The target is a bacterial protein-tyrosine-phosphatase.

Target sequence: MKDFMKRFHILVVCTGNICRSPMAERMLQHFMPEHFKEIVTVSSAGTDALHGNQATAFAVQAMKLYGIDISDHRARRLNRSMVAEADLILAMEQYHLKIIRVMKLFAAGKAHLLNRFDNSRKPCGVPDPMGGGLDLYTESAKLIHNCLEGFYVYLEERIDA

Starting nanobody, numbered sequentially along the chain: QVQLVESGGGLVQAGGSLTLSCVASGRTISDFAMGWFRQAPGKEREFVAAIRGSRRLTNYADSVKGRFTISRDDAKNTVYLQMNSLKPEETAVYYCAANEDGGLGVLEEFYDYWGQGTQVTVSS

Predicted complex (target, then binder):
């Protein structure tokens, strides 16, 4: 019997894949518990992304506050193949969840709002900082950061089950 | 008010190991992000590592990743920094710091409370 390395793929989804989802993707990778780094992979895409676009300058700056460099990020347009291949999908807003459901009927069971995992009583979704100043991007990064601990608890339970 | 007291510094040969401790008093630190910074002579204080909660959410400077491990013991209100494969350029005063907001940011301005530091000297 072949000994396969089990892979668990997380897909992060926002609209443009230049602000929120690149920040969330790279935070998830950066803070990933060591025992998951060999078996868990993370990517991101946008429902209306322009392929190859860089992360916005403010997203790059906001992530430096955590020591994370996302300047090499390149945007991808979300497609049905990405949705089908992901084991888990994390969306920024309810709108993204609706698009994912339309793309793949059974994806609803593996798709969640990222801020579902924030242990504080924060509003729904991670608001789009596009068009705002650095402070809005910094706020978005903080909201994403606050979701990580709860998400990794969920991930432990999901993978061990 | 939170007081932070570092210990465990000293002289160690290059390639050697050392464990730093930071005991907090005044308040329980279970909800804080706890971090280590260091300041080499003539240089700005720089981020080394930080940890939030008992769930091992951690952040490390690139220069120490894989060699240093931050950990905490909430029952003892204590944070540790295990330093392996030490290099001469890591000679510095090491400071324990606490961020009441719980974020793992890398800038010293995020940290509300600071210890007085402990000297680590790595000889070649």
């Amino acid at each position: 019997m072949k000994d396969f390395m089990k892979r668990f793929h997380i897909l992060v989804v926002c609209t443009g894949n230049i602000c929120r989802s690149p920040m969330a993707e790279r935070m998830l990778q950066h803070f990933m518990p060591e025992h998951f780094k060999e078996i868990v992979t993370v990517s991101s895409a946008g429902t209306d992304a322009l392929h190859g676009n860089q992360a916005t300058a403010f997203a790059v700056q906001a992530m430096k506050l955590y020591g994370i460099d996302i300047s090499d990020h390149r945007a991808r347009r979300l497609n049905r193949s990405m949705v089908a291949e992901a084991d888990l999908i994390l969306a920024m807003e309810q709108y993204h969840l609706k698009i994912i459901r339309v793309m793949k009927l059974f994806a609803a069971g593996k798709a969640h709002l990222l801020n579902r995992f924030d242990n504080s009583r924060k509003p729904c979704g991670v608001p789009d900082p596009m068009g705002g100043g650095l402070d809005l991007y910094t706020e978005s990064a903080k909201l994403i950061h606050n979701c990580l601990e709860g998400f990794y608890v969920y991930l432990e339970e999901r993978i061990d089950a | 008010q939170v007081q932070l007291v570092e210990s465990g510094g000293g002289l160690v040969q290059a390639g050697g190991s050392l464990t730093l401790s930071c005991v907090a008093s005044g308040r329980t630190i279970s909800d804080f992000a706890m971090g280590w910074f260091r300041q080499a002579p003539g240089k700005e204080r720089e981020f080394v590592a930080a940890i939030r909660g008992s769930r091992r959410l951690t952040n490390y400077a690139d220069s120490v990743k894989g060699r240093f491990t931050i950990s905490r013991d909430d029952a003892k209100n204590t944070v540790y920094l295990q330093m392996n494969s030490l290099k001469p350029e890591e000679t510095a005063v090491y400071y324990c710091a606490a961020n009441e907001d719980g974020g793992l940011g890398v800038l010293e301005e995020f940290y509300d409370y600071w210890g007085q530091g402990t000297q680590v000297t790595v000889s070649s």

Every structure and outcome here reflects a computed prediction of the interface rather than a laboratory measurement.

The first candidate, L104F/F110Y, is predicted to bind far worse than the starting design. In that design, CDR3 Leu104 lies against target Phe31 and His145 and hydrogen-bonds to His145 through its backbone, while binder Phe110 rests on target Leu65. The candidate has no reliable binding pose. A rigid ring at 104 or an added hydroxyl at 110 may fit these sites poorly.

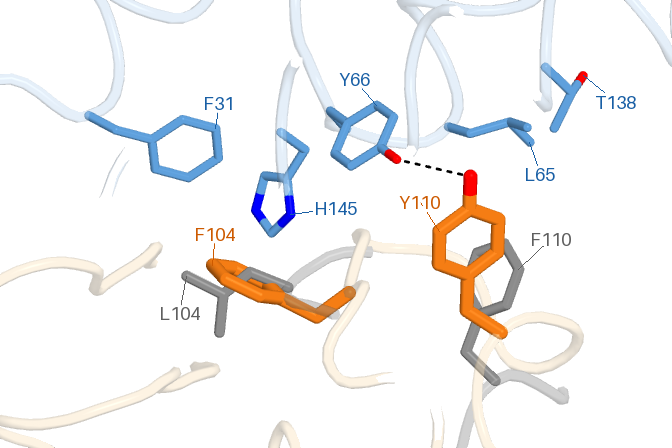
L104F/F110Y near target Phe31, Leu65 and His145, with old side chains in gray, new ones in orange and target residues in blue. Only one of the repeated predictions is pictured each time, with dashes for its possible hydrogen bonds; the text follows the consensus of the predictions, so the two can differ.

With R55L/V106N, predicted affinity decreases sharply. CDR2 Arg55 forms a salt bridge with target Glu149 and touches Val153, and CDR3 Val106 sits against target Tyr66 and Gly67, its backbone hydrogen-bonded to that of Leu65. The candidate cannot be placed with confidence. Either the lost charge or a polar amide in place of valine could be responsible.

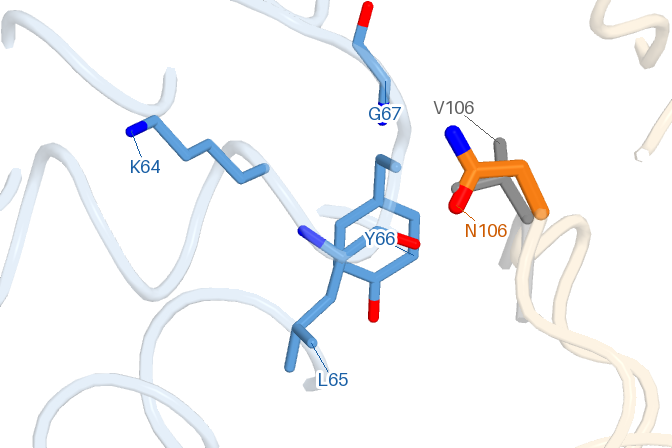
V106N, overlaid on the earlier design's pose, beside target Leu65, Tyr66 and Gly67.

G105L/V106I is predicted to stabilize the complex and becomes the running best. Binder Gly105 only grazes target Leu65 and Tyr66, whereas leucine settles against both. Ile106 keeps the backbone hydrogen bond and the contacts of the valine it replaces. Burying more of this hydrophobic patch plausibly explains the gain, although the two changes are not tested separately.

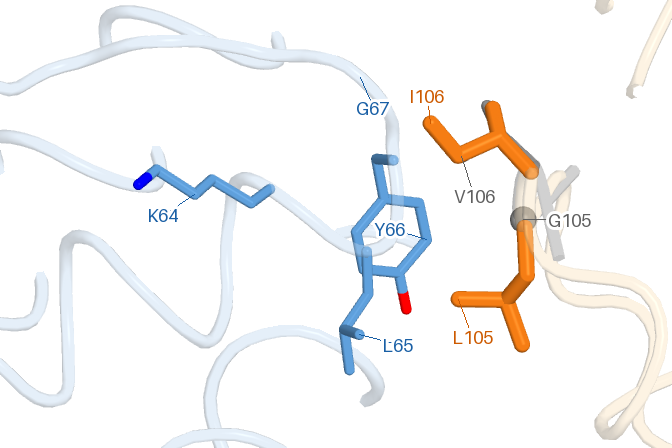
G105L/V106I beside target Leu65, Tyr66 and Gly67.

The next candidate, L104G/L105I, is predicted to destabilize the complex severely, and no dependable pose emerges. Glycine removes the side chain that reaches target Phe31 and His145 and makes CDR3 more flexible. Isoleucine branches closer to the backbone than leucine and may sit differently on target Leu65 and Tyr66. The missing side chain at 104 seems the likelier cause.

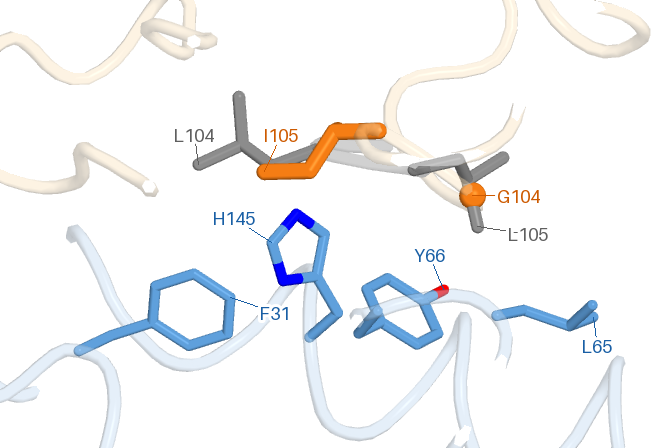
L104G/L105I, overlaid on the earlier design's pose, with target Phe31, Leu65, Tyr66 and His145.

Predicted affinity decreases with G53E/R55F. In the running best, CDR2 Gly53 and Arg55 each make only a glancing contact with target Glu149. Phe55 lies against target Glu149 and Val153, but Glu53 finds no lasting partner. Placing a negative charge near Glu149, or giving up a flexible glycine in the loop, may cost more than the new ring contributes.

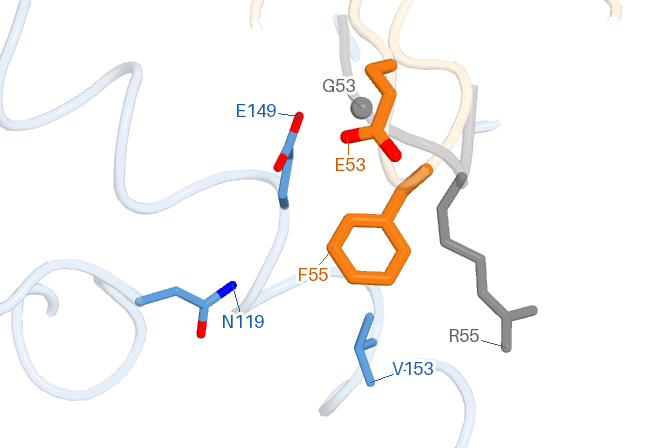
G53E/R55F near target Glu149 and Val153.

R56M/N59L is predicted to bind much worse, and its position on the target is uncertain. Binder Arg56 has no persistent target contact. CDR2 Asn59, however, hydrogen-bonds to target His30 and the Tyr66 backbone while touching Phe31. Leucine is similar in size but its side chain cannot form these bonds, which makes it the more probable source of the loss.

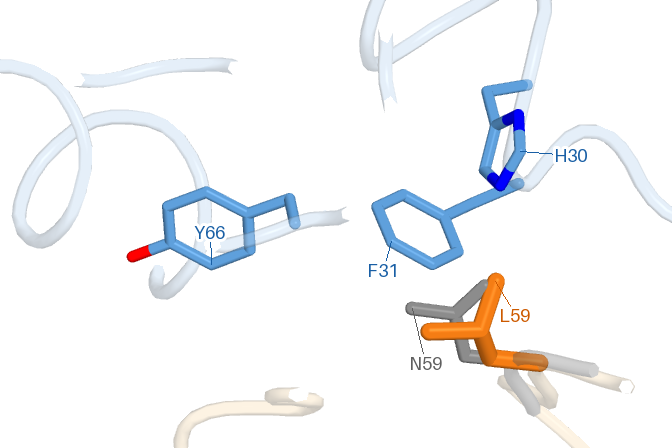
N59L beside target His30, Phe31 and Tyr66.

With G103L/L107P, predicted affinity increases, and this candidate becomes the running best. In CDR3, Gly103 merely brushes target His145, whereas Leu103 lies against both Lys142 and His145. Pro107 meets target Leu65, which Leu107 by now scarcely reaches. Leucine probably covers the nonpolar stem of the lysine and the histidine ring, and proline may steady the loop. The gain comes even though binder Leu57 loses contact with target Phe31 and binder Asp101 loses a salt bridge with target Lys142.

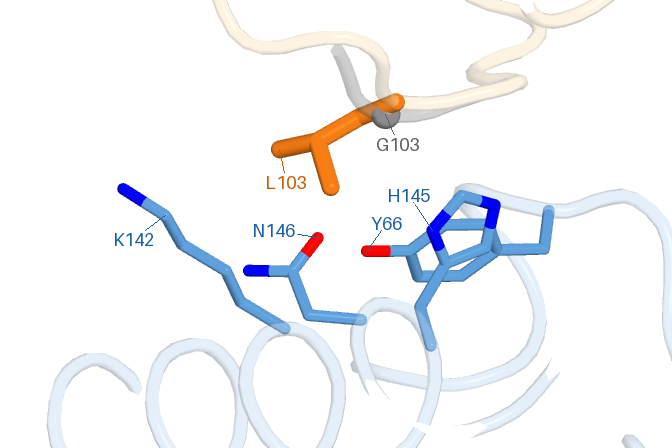
G103L near target Lys142 and His145.

L104H/F110L is predicted to destabilize the complex greatly, leaving no trustworthy pose. Histidine puts a polar ring where binder Leu104 meets target Phe31 and His145, and leucine offers target Leu65 less surface than Phe110 does. Both positions again change together, so their effects cannot be separated.

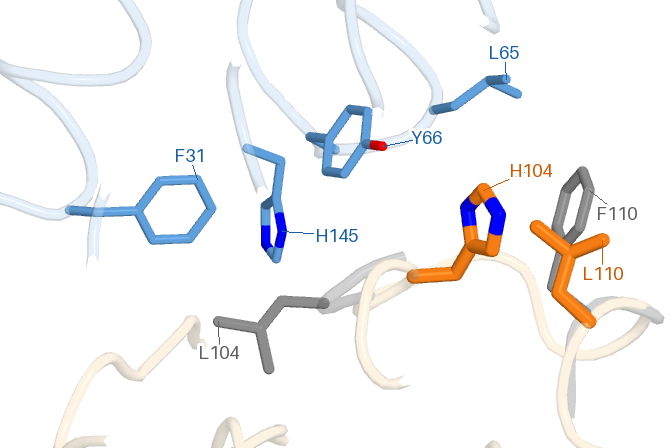
L104H/F110L, overlaid on the earlier design's pose, with target Phe31, Leu65 and His145.

The candidate carrying L103I/I106V is predicted to bind worse. Binder Ile103 keeps the contacts with target Lys142 and His145 and adds Tyr66, and binder Leu57 regains target Phe31. Val106 retains the backbone hydrogen bond and the contact with target Tyr66, but no longer rests against Leu65 or Gly67. The shorter side chain may leave that patch less well covered, although a poorer fit of isoleucine at 103 is also possible.

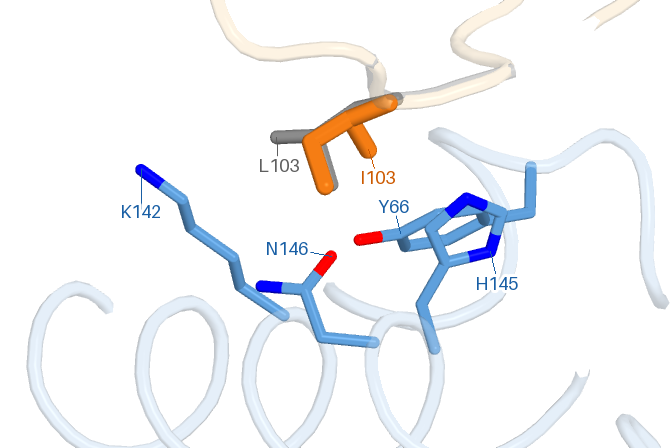
L103I near target Tyr66, Lys142 and His145.

S54T/P107D leaves predicted affinity essentially unchanged, and the running best stands. In CDR2, threonine at 54 skims target Glu149 just as serine does. In CDR3, Asp107 keeps only a faint version of proline's contact with target Leu65. That contact therefore appears dispensable, perhaps because position 107 is exposed enough to accept a charge.

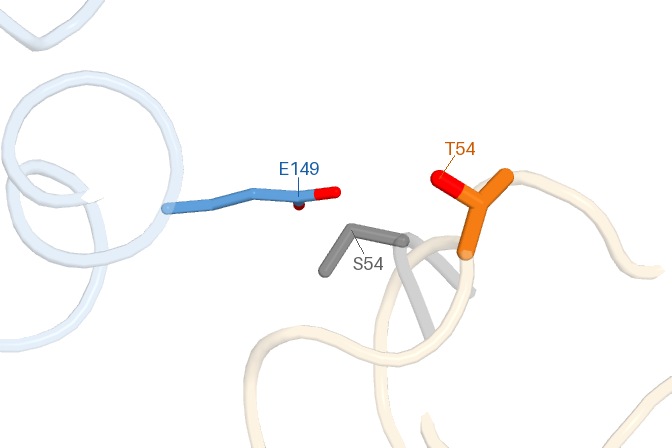
S54T beside target Glu149.

D101E/L104M is predicted to bind about as well as the running best and is not carried forward. Binder Asp101 has only marginal contact with target Lys142 and Asn146, while the longer glutamate forms a salt bridge with Lys142. Met104 still meets target Phe31 but loses both the side-chain contact and the backbone hydrogen bond with His145. The gain and loss may cancel, and a flexible hydrophobic residue appears tolerable at 104.

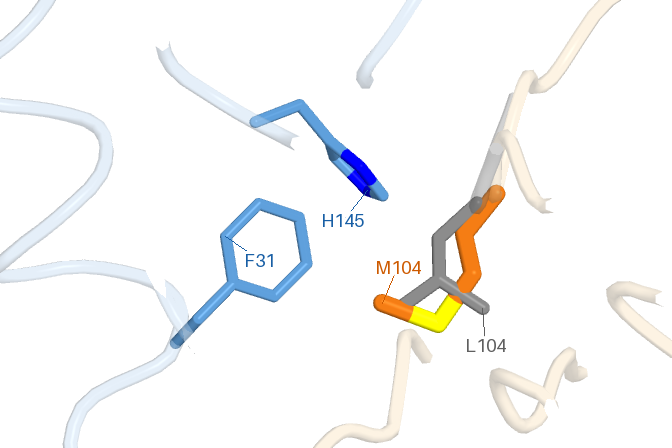
L104M beside target Phe31 and His145.

Predicted affinity decreases steeply with N59D/L105Q, for which no convincing pose is found. Aspartate keeps the shape of binder Asn59 but adds a charge and lacks the amide donor that probably serves the target Tyr66 backbone. Glutamine brings a polar group to the place where binder Leu105 covers target Leu65 and Tyr66. Either mismatch could account for the result.

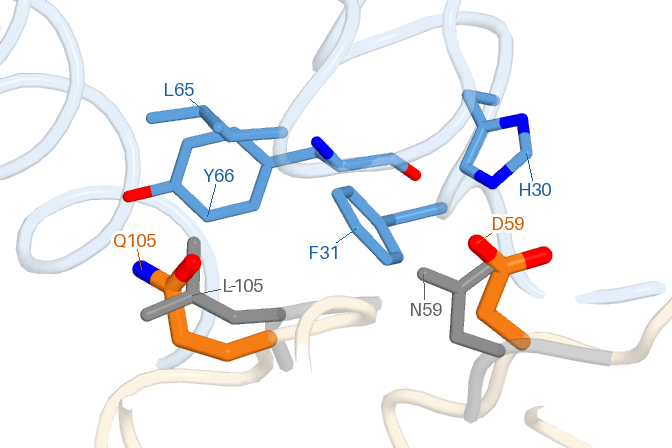
N59D/L105Q, overlaid on the earlier design's pose, with target His30, Phe31, Leu65 and Tyr66.

R55L/T58S is predicted to bind better and becomes the running best. By this stage binder Arg55 has no consistent target contact. Leu55 nestles against Glu149, Tyr152 and Val153 on a target helix and hydrogen-bonds to Glu149 through its backbone. Binder Ser58, like the threonine before it, hardly reaches target Phe31, and binder Arg52 loses its hydrogen bond to target Asn146. The new hydrophobic contacts are the likeliest source of the gain. This also casts suspicion on Asn106 in the earlier R55L/V106N candidate, although Arg55 still had its salt bridge in the design from which that one was made.

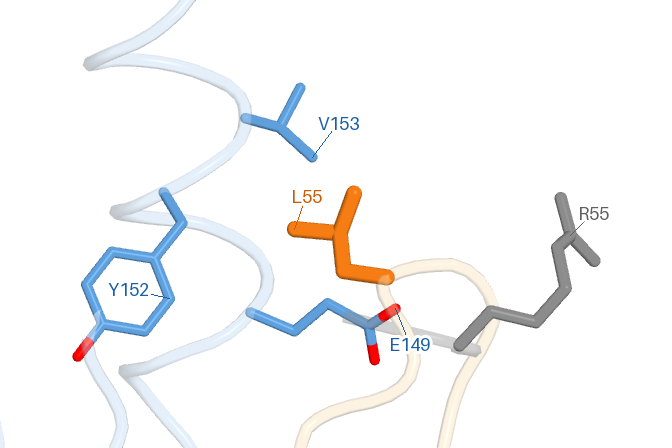
R55L beside target Glu149, Tyr152 and Val153.

I29V/I106V is predicted to destabilize the complex markedly, and the pose is again unreliable. CDR1 Ile29 makes no lasting target contact, while binder Ile106 covers target Leu65, Tyr66 and Gly67. Earlier designs with Val106 retain a pose, so the contacts do not explain a loss this large. Ile29 may help support the nanobody's own loops.

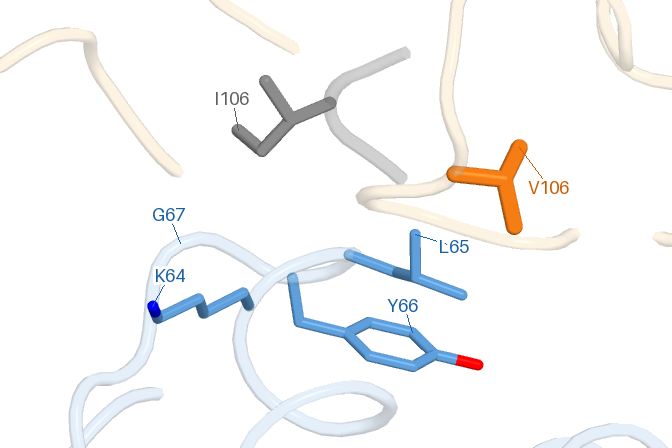
I106V, overlaid on the earlier design's pose, beside target Leu65, Tyr66 and Gly67.

N59I/F110N is predicted to bind far worse and yields no well-defined complex. Isoleucine cannot make the side-chain hydrogen bonds that link binder Asn59 to target His30 and Tyr66. Asparagine at binder position 110 replaces the aromatic ring on target Leu65 with a small polar group. Each change reverses the chemistry that its site seems to prefer.

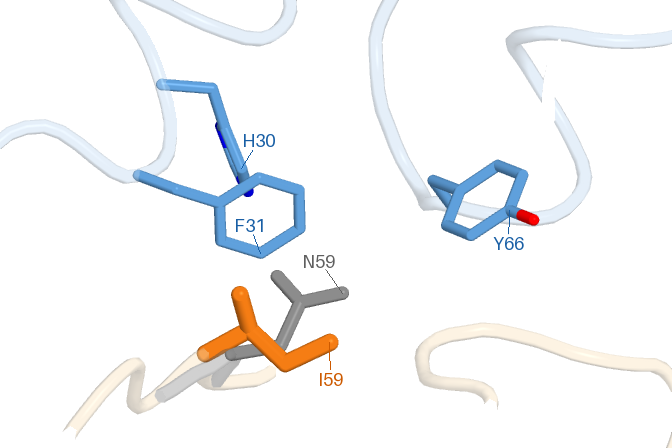
N59I, overlaid on the earlier design's pose, beside target His30, Phe31 and Tyr66.

The best design overall carries R55L/T58S/G103L/G105L/V106I/L107P. It is predicted to bind far better than the starting nanobody, and its interface is modelled with confidence.

Final sequence: QVQLVESGGGLVQAGGSLTLSCVASGRTISDFAMGWFRQAPGKEREFVAAIRGSLRLSNYADSVKGRFTISRDDAKNTVYLQMNSLKPEETAVYYCAANEDGLLLIPEEFYDYWGQGTQVTVSS

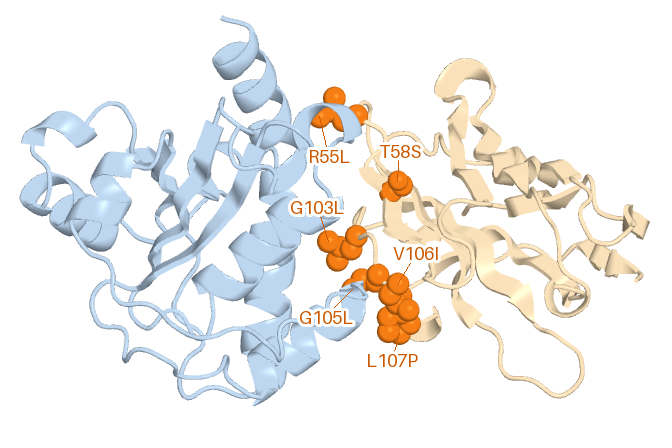
The whole final complex, with the target in pale blue, the binder in pale orange and side chains that differ from the start as orange spheres.

The predictions favor a run of aliphatic side chains in CDR3 spread across a largely helical face of the target. Binder Leu103 covers target Lys142 and His145, Leu104 meets Phe31 and bonds through its backbone to His145, and Leu105 and Ile106 cover Leu65 and Tyr66. Ile106 also maintains the backbone hydrogen bond to target Leu65, which binder Phe110 contacts as well. Position 107 is more permissive, and methionine is tolerated at 104 alongside Glu101.

In CDR2, the predictions favor leucines at 55 and 57 against the target helix bearing Glu149, Tyr152 and Val153, together with the neutral amide of Asn59 for target His30 and the Tyr66 backbone. Polar contacts complete the final interface: binder Arg52 and Ser54 engage target Glu149, and binder Asp101 pairs with target Lys142. Framework Lys65 of the binder remains close to the like-charged target Lys37, a possible repulsion that no candidate tests.

The changes to avoid are replacements of binder Asn59 or Phe110, glycine or rings at 104, polar side chains at 105 or 106, an acid at 53, and shortening of Ile29 or Ile106. Each appears only in combination with another change, so these cautions are inferences about which chemistry the predictions disfavor.